User: The target is a bacterial EthD domain-containing protein.

Target sequence: MIKRVSFLRRKEGMDREAFLAHWTGPHAAIVRQLPGLRGLRFGRVQSWTPEEAAWDGVGEVWFDSIEAAHEAFATEPYLAMLIADRKLFIGEAQSCFVEEQTVVPPPDGR

Starting antibody Fv, numbered sequentially along each chain: VH: EVQLVESGGGLVQPGGSLRLSCAASGFTIGEYPIHWVRQAPGKGLEWVAATIILAGYTTYADSVKGRFTISADTSKNTAYLQMNSLRAEDTAVYYCARTEPRYENSFPYWGQGTLVTVSS VL: DIQMTQSPSSLSASVGDRVTITCRASQSIYRYLAWYQQKPGKAPKLLIYSASTLQSGVPSRFSGSRSGTDFTLTISSLQPEDFATYYCQQGYSLPTFGQGTKVEIK

Reply: Every structure, and every gain or loss of binding described here, is a computational estimate rather than a measurement.

User: Against the starting design as baseline, how do you rate light-chain G to K at position 91 together with S to Y at position 93?

Reply: Very harmful, by prediction. Both original CDR-L3 residues lightly brush target E76, and the glycine also grazes target T75. The candidate has no reliable bound structure. The larger side chains may not fit, but neither substitution can be blamed alone.

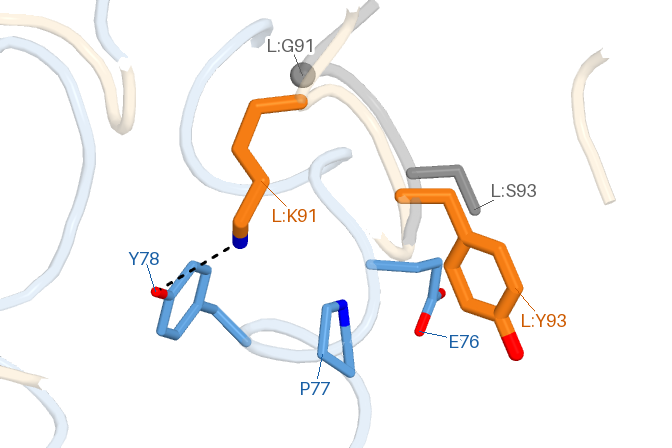
Light-chain G to K at position 91 and S to Y at position 93, with old side chains gray, new ones orange, and target E76, P77 and Y78 blue. Throughout, dashed lines are the polar contacts of just the one model drawn; the text follows the consensus of the predictions, so the two can differ.

User: Would one anticipate a change in binding from light-chain L to I at position 94?

Reply: Yes, predicted binding is weaker. This CDR-L3 leucine rests against target E76 and P77, whereas isoleucine only skims them. The side chains are the same size, so the loss probably comes from isoleucine branching closer to the backbone.

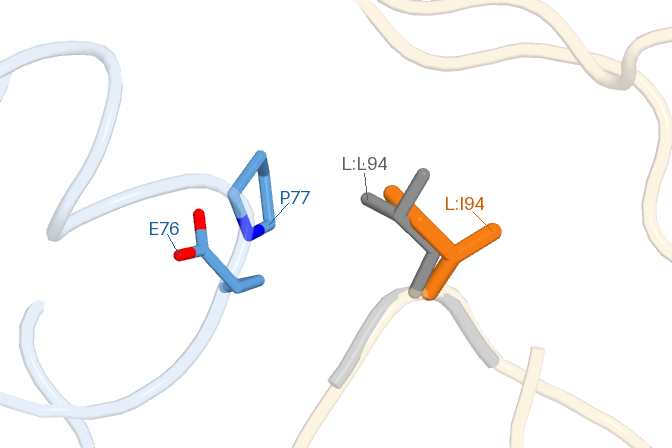
Light-chain L to I at position 94, beside target E76 and P77.

User: Is binding lost or gained with heavy-chain P to T at position 101?

Reply: Predicted binding declines sharply. The CDR-H3 proline lies against target Q33 and L37, and its backbone hydrogen-bonds to that of target G36. The threonine candidate cannot be placed with confidence. Proline's ring restricts the backbone and may hold the loop in its binding shape.

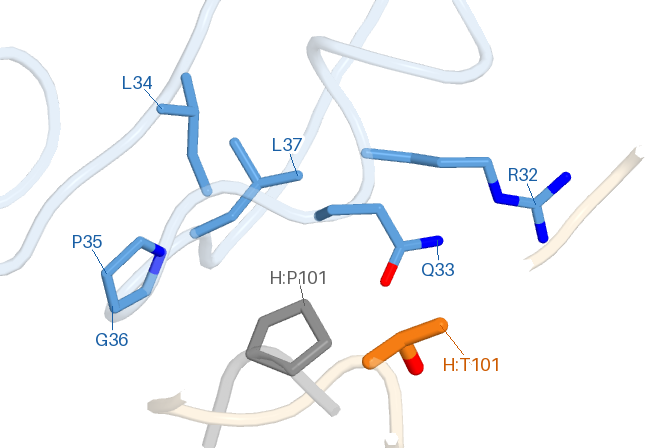
Heavy-chain P to T at position 101, with target R32 through L37.

User: Does light-chain Y to N at position 30 compromise or improve binding?

Reply: It is predicted to compromise it. Like tyrosine, asparagine at this CDR-L1 position contacts target E71, and it adds a hydrogen bond. Elsewhere, however, packing is lost between heavy-chain Y57 and target D85, heavy-chain T59 and target P77, and light-chain L94 and target E76, which may outweigh the new bond.

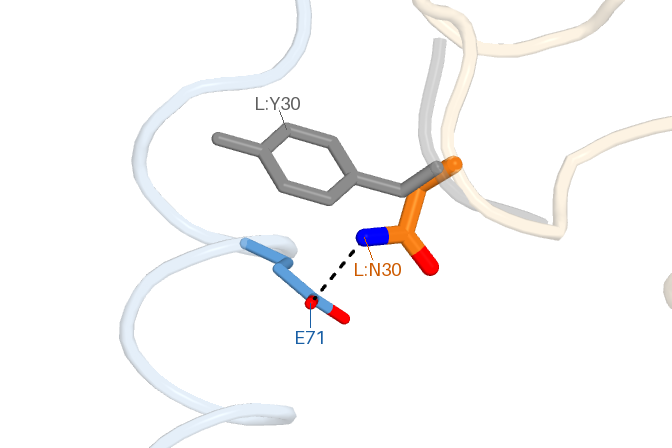
Light-chain Y to N at position 30, beside target E71.

User: After heavy-chain P to V at position 101, does the antibody bind more or less tightly?

Reply: Far less tightly, the prediction suggests. Valine still touches target L37 but lacks proline's contact with target Q33 and backbone bond to target G36. Heavy-chain E104 and N105 also lose contact with target G36 and P35, respectively, consistent with proline organizing the loop.

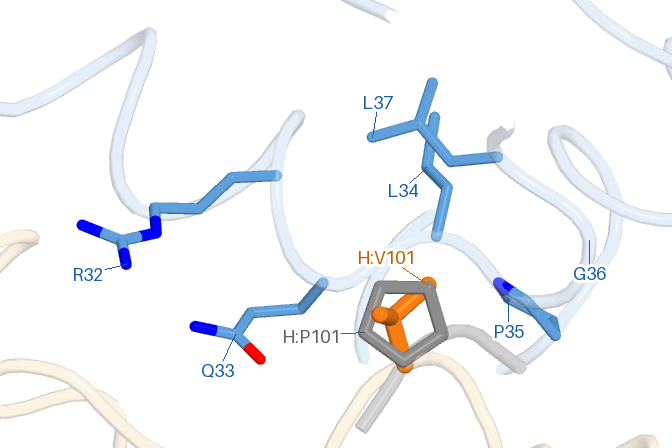
Heavy-chain P to V at position 101, with target R32 through L37.

User: Does heavy-chain P to W at position 101, with light-chain G to Q at position 91, favor binding or disfavor it?

Reply: It strongly disfavors predicted binding. No dependable bound arrangement emerges to show what replaces the proline's contacts or the glycine's glancing ones. Both substitutions add bulk, so crowding is plausible, though their effects cannot be separated.

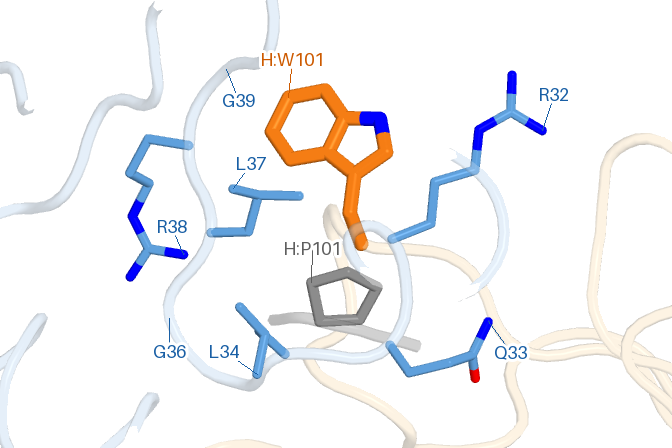
Heavy-chain P to W at position 101, near target Q33, G36 and L37.

User: Rate heavy-chain P to L at position 101.

Reply: Very harmful to predicted binding, and the candidate's placement is uncertain. Leucine is hydrophobic, but like valine it lacks the ring constraint. Nonpolar surface alone seems insufficient beside target G36 and L37.

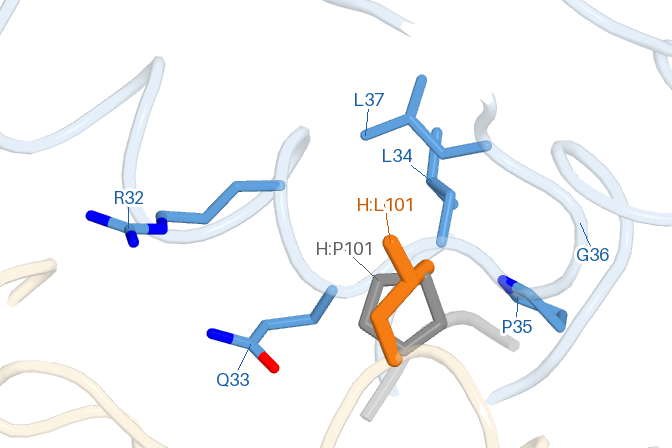
Heavy-chain P to L at position 101, with target R32 through L37.

User: Would one expect heavy-chain E to T at position 104 to alter binding?

Reply: Yes, binding is expected to be much weaker. The CDR-H3 glutamate lies along target P35 and G36, while the shorter threonine reaches only P35. Heavy-chain I52 and T59 also lose their packing with target I30 and P77, respectively. Reach may matter, although charge and branching change too.

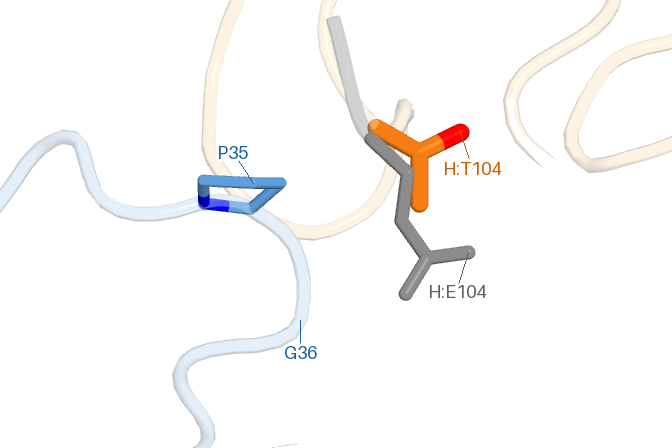
Heavy-chain E to T at position 104, beside target P35 and G36.

User: Is binding lost or gained with heavy-chain G to T at position 30 plus Y to D at position 57?

Reply: Computed binding declines. In CDR-H1, glycine grazes target Q33, while threonine makes no lasting contact. In CDR-H2, tyrosine covers target I30, M81 and D85 and hydrogen-bonds to D85. Aspartate keeps only target M81, and heavy-chain I52 loses target I30. Repulsion from target D85 is plausible, but neither substitution is isolated.

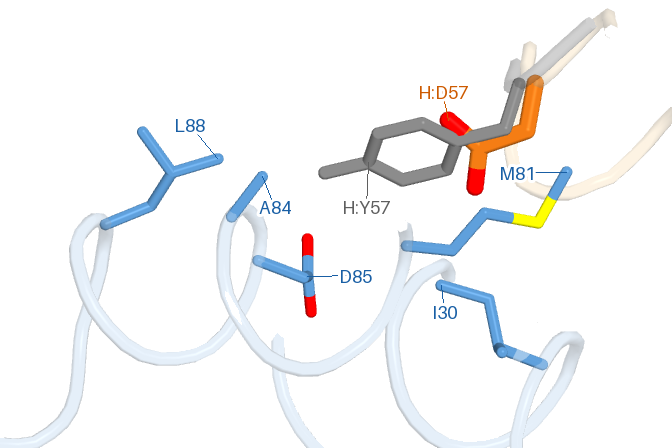
Heavy-chain Y to D at position 57, near target I30, M81 and D85.

User: Does heavy-chain E to D at position 31 plus Y to R at position 57 compromise or improve binding?

Reply: It is a predicted improvement, and both substitutions enter the baseline. The CDR-H1 aspartate keeps glutamate's backbone hydrogen bond to target Q33. Arginine gives up tyrosine's contact with target I30 but extends along target M81, A84 and D85, forming a salt bridge with D85. That charge pairing could explain the gain and fits the opposite result with aspartate there, though the credit belongs to the pair.

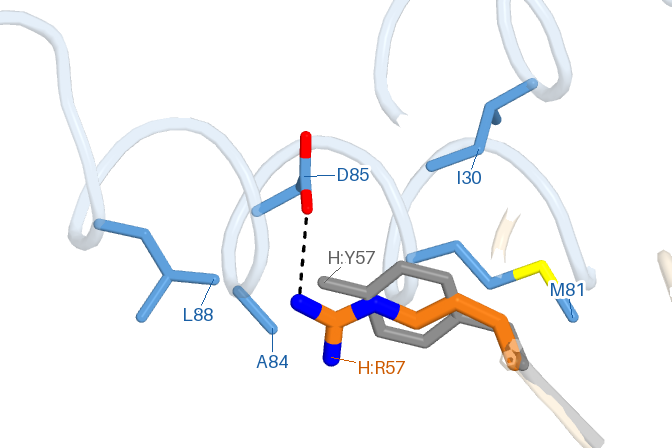
Heavy-chain Y to R at position 57, near target M81, A84 and D85.

User: After light-chain Y to S at position 30, is binding tighter or looser?

Reply: Tighter, as modelled, so serine joins the baseline. A hydrogen bond to target E71 replaces tyrosine's packing there. Meanwhile, heavy-chain I52 loses contact with target Q33, and light-chain Y92 with target A74 and T75. Asparagine also bonds to target E71 yet fares worse, on the earlier baseline, so the contacts do not explain this gain. Serine's smaller size may help.

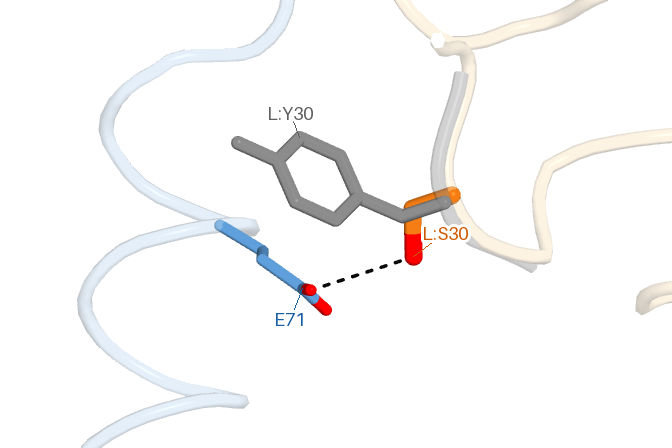
Light-chain Y to S at position 30, beside target E71.

User: Does heavy-chain N to Y at position 105 favor binding or disfavor it?

Reply: It is predicted to disfavor it heavily. The CDR-H3 asparagine sits against target P35. Tyrosine retains that contact, adds target T75 and Y78, and hydrogen-bonds to T75. These contacts do not account for the decline, though accommodating the ring might strain the loop.

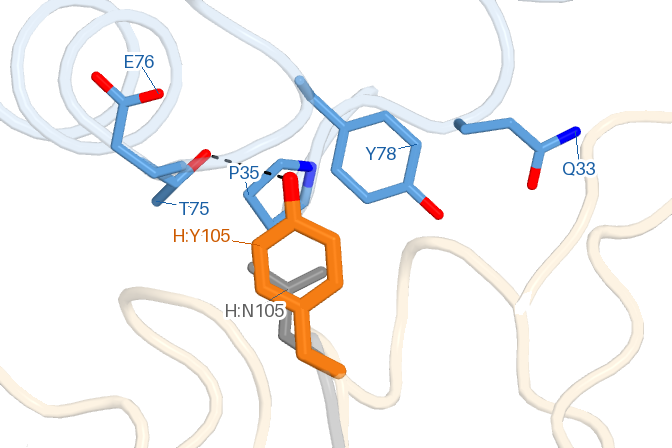
Heavy-chain N to Y at position 105, among target P35, T75 and Y78.

User: Rate heavy-chain P to L at position 33.

Reply: Beneficial, by prediction, and it is carried into the baseline. This CDR-H1 proline touches target Q33. Leucine keeps that contact, adds a backbone hydrogen bond to it, and reaches target P77 and Y78. Unlike proline, leucine has a backbone NH to donate, and both this and its nonpolar reach may contribute.

Other residues adjust too. Heavy-chain D31, I52 and P101 gain packing with target R32, Q33 and L37, respectively, while heavy-chain I52 gives up target Y78 and heavy-chain T59 loosens from target P77.

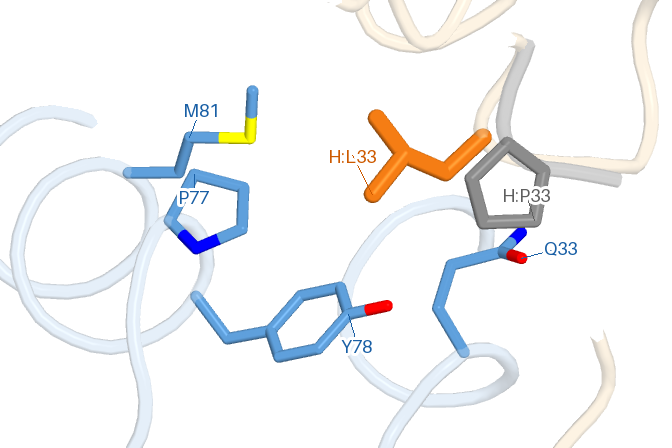
Heavy-chain P to L at position 33, among target Q33, P77 and Y78.

User: Would one anticipate a difference from the baseline with heavy-chain T to W at position 59?

Reply: Yes, binding is predicted to weaken. The CDR-H2 threonine only brushes target P77 and M81, and tryptophan presses against both. Heavy-chain R57 and E104 gain contact with target I30 and G36, respectively. However, heavy-chain L33 loses target P77 and Y78, and heavy-chain I52 loses target M81. The large ring seems to compete with its neighbors for the same surface.

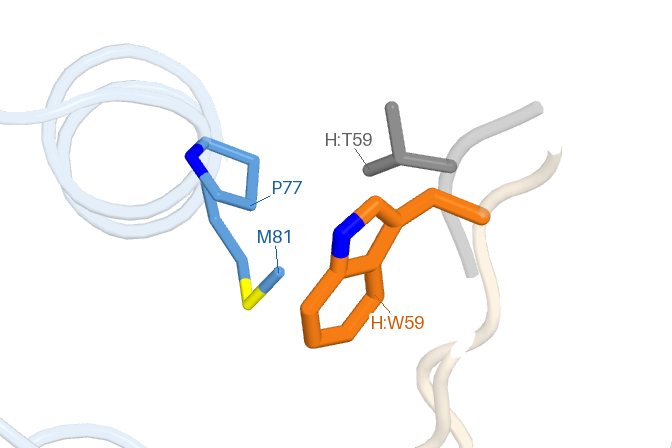
Heavy-chain T to W at position 59, beside target P77 and M81.

User: Is binding lost or gained with heavy-chain I to Y at position 52?

Reply: Predicted binding falls steeply. The CDR-H2 isoleucine nestles among target A29, I30, Q33 and M81. Tyrosine keeps all but M81 and hydrogen-bonds to the backbone of target A29, while heavy-chain Y32 and E104 pick up target Q33 and G36, respectively. Yet heavy-chain L33 loses both its bond and its packing with target Q33, and heavy-chain A55 leaves target P26. The ring is probably too bulky here.

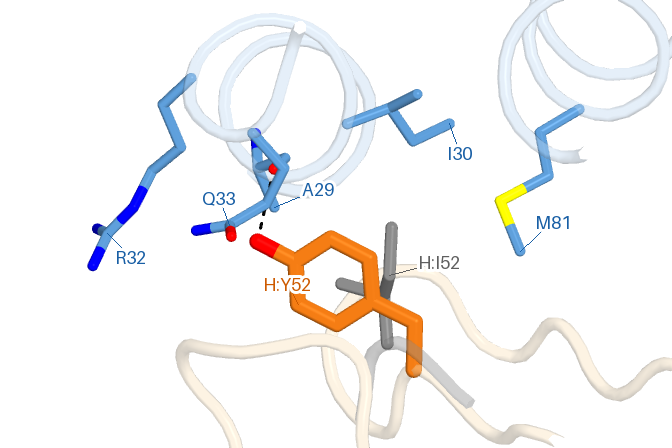
Heavy-chain I to Y at position 52, among target A29, I30, Q33 and M81.

User: Which design is best overall?

Reply: The one carrying heavy-chain E to D at position 31, P to L at position 33 and Y to R at position 57, with light-chain Y to S at position 30. It is predicted to bind far better than the start, with a confidently modelled interface.

Final sequence: VH: EVQLVESGGGLVQPGGSLRLSCAASGFTIGDYLIHWVRQAPGKGLEWVAATIILAGRTTYADSVKGRFTISADTSKNTAYLQMNSLRAEDTAVYYCARTEPRYENSFPYWGQGTLVTVSS VL: DIQMTQSPSSLSASVGDRVTITCRASQSISRYLAWYQQKPGKAPKLLIYSASTLQSGVPSRFSGSRSGTDFTLTISSLQPEDFATYYCQQGYSLPTFGQGTKVEIK

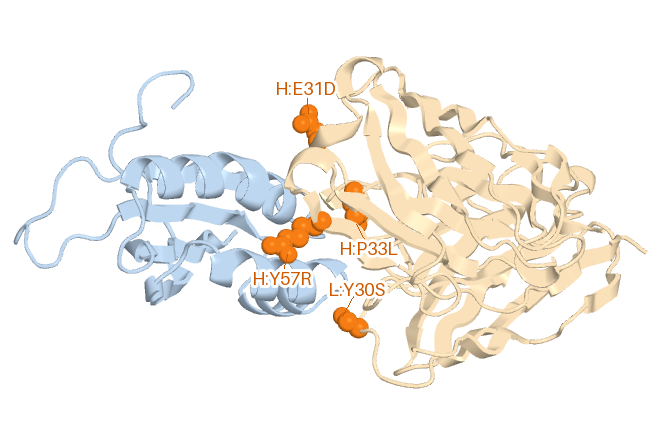
The final complex, with the target pale blue, the binder pale orange and the substituted side chains as orange spheres.

User: What does this target want from a binder?

Reply: The predictions favor medium-sized aliphatic side chains, heavy-chain L33 and I52, against the patch formed by target A29, I30, Q33, P77, Y78 and M81. Complementary charges surround it in the best model: heavy-chain R57 pairs with target D85, heavy-chain D31 with target R32, and light-chain R31 with target E71, which also hydrogen-bonds to the small, polar light-chain S30.

They also favor keeping the rigid heavy-chain P101, long E104 and compact N105 along the target's P35 to L37 loop, and light-chain L94 against target E76 and P77. Light-chain Y32 and Y92 supply aromatic contacts around target T75, though no candidate varies them.

They disfavor replacing heavy-chain P101, shortening heavy-chain E104, or placing large aromatics at heavy-chain positions 52, 59 and 105, even where these add contacts. An acid facing target D85 and bulk at light-chain position 91 also look unfavorable, though that evidence comes only from paired substitutions.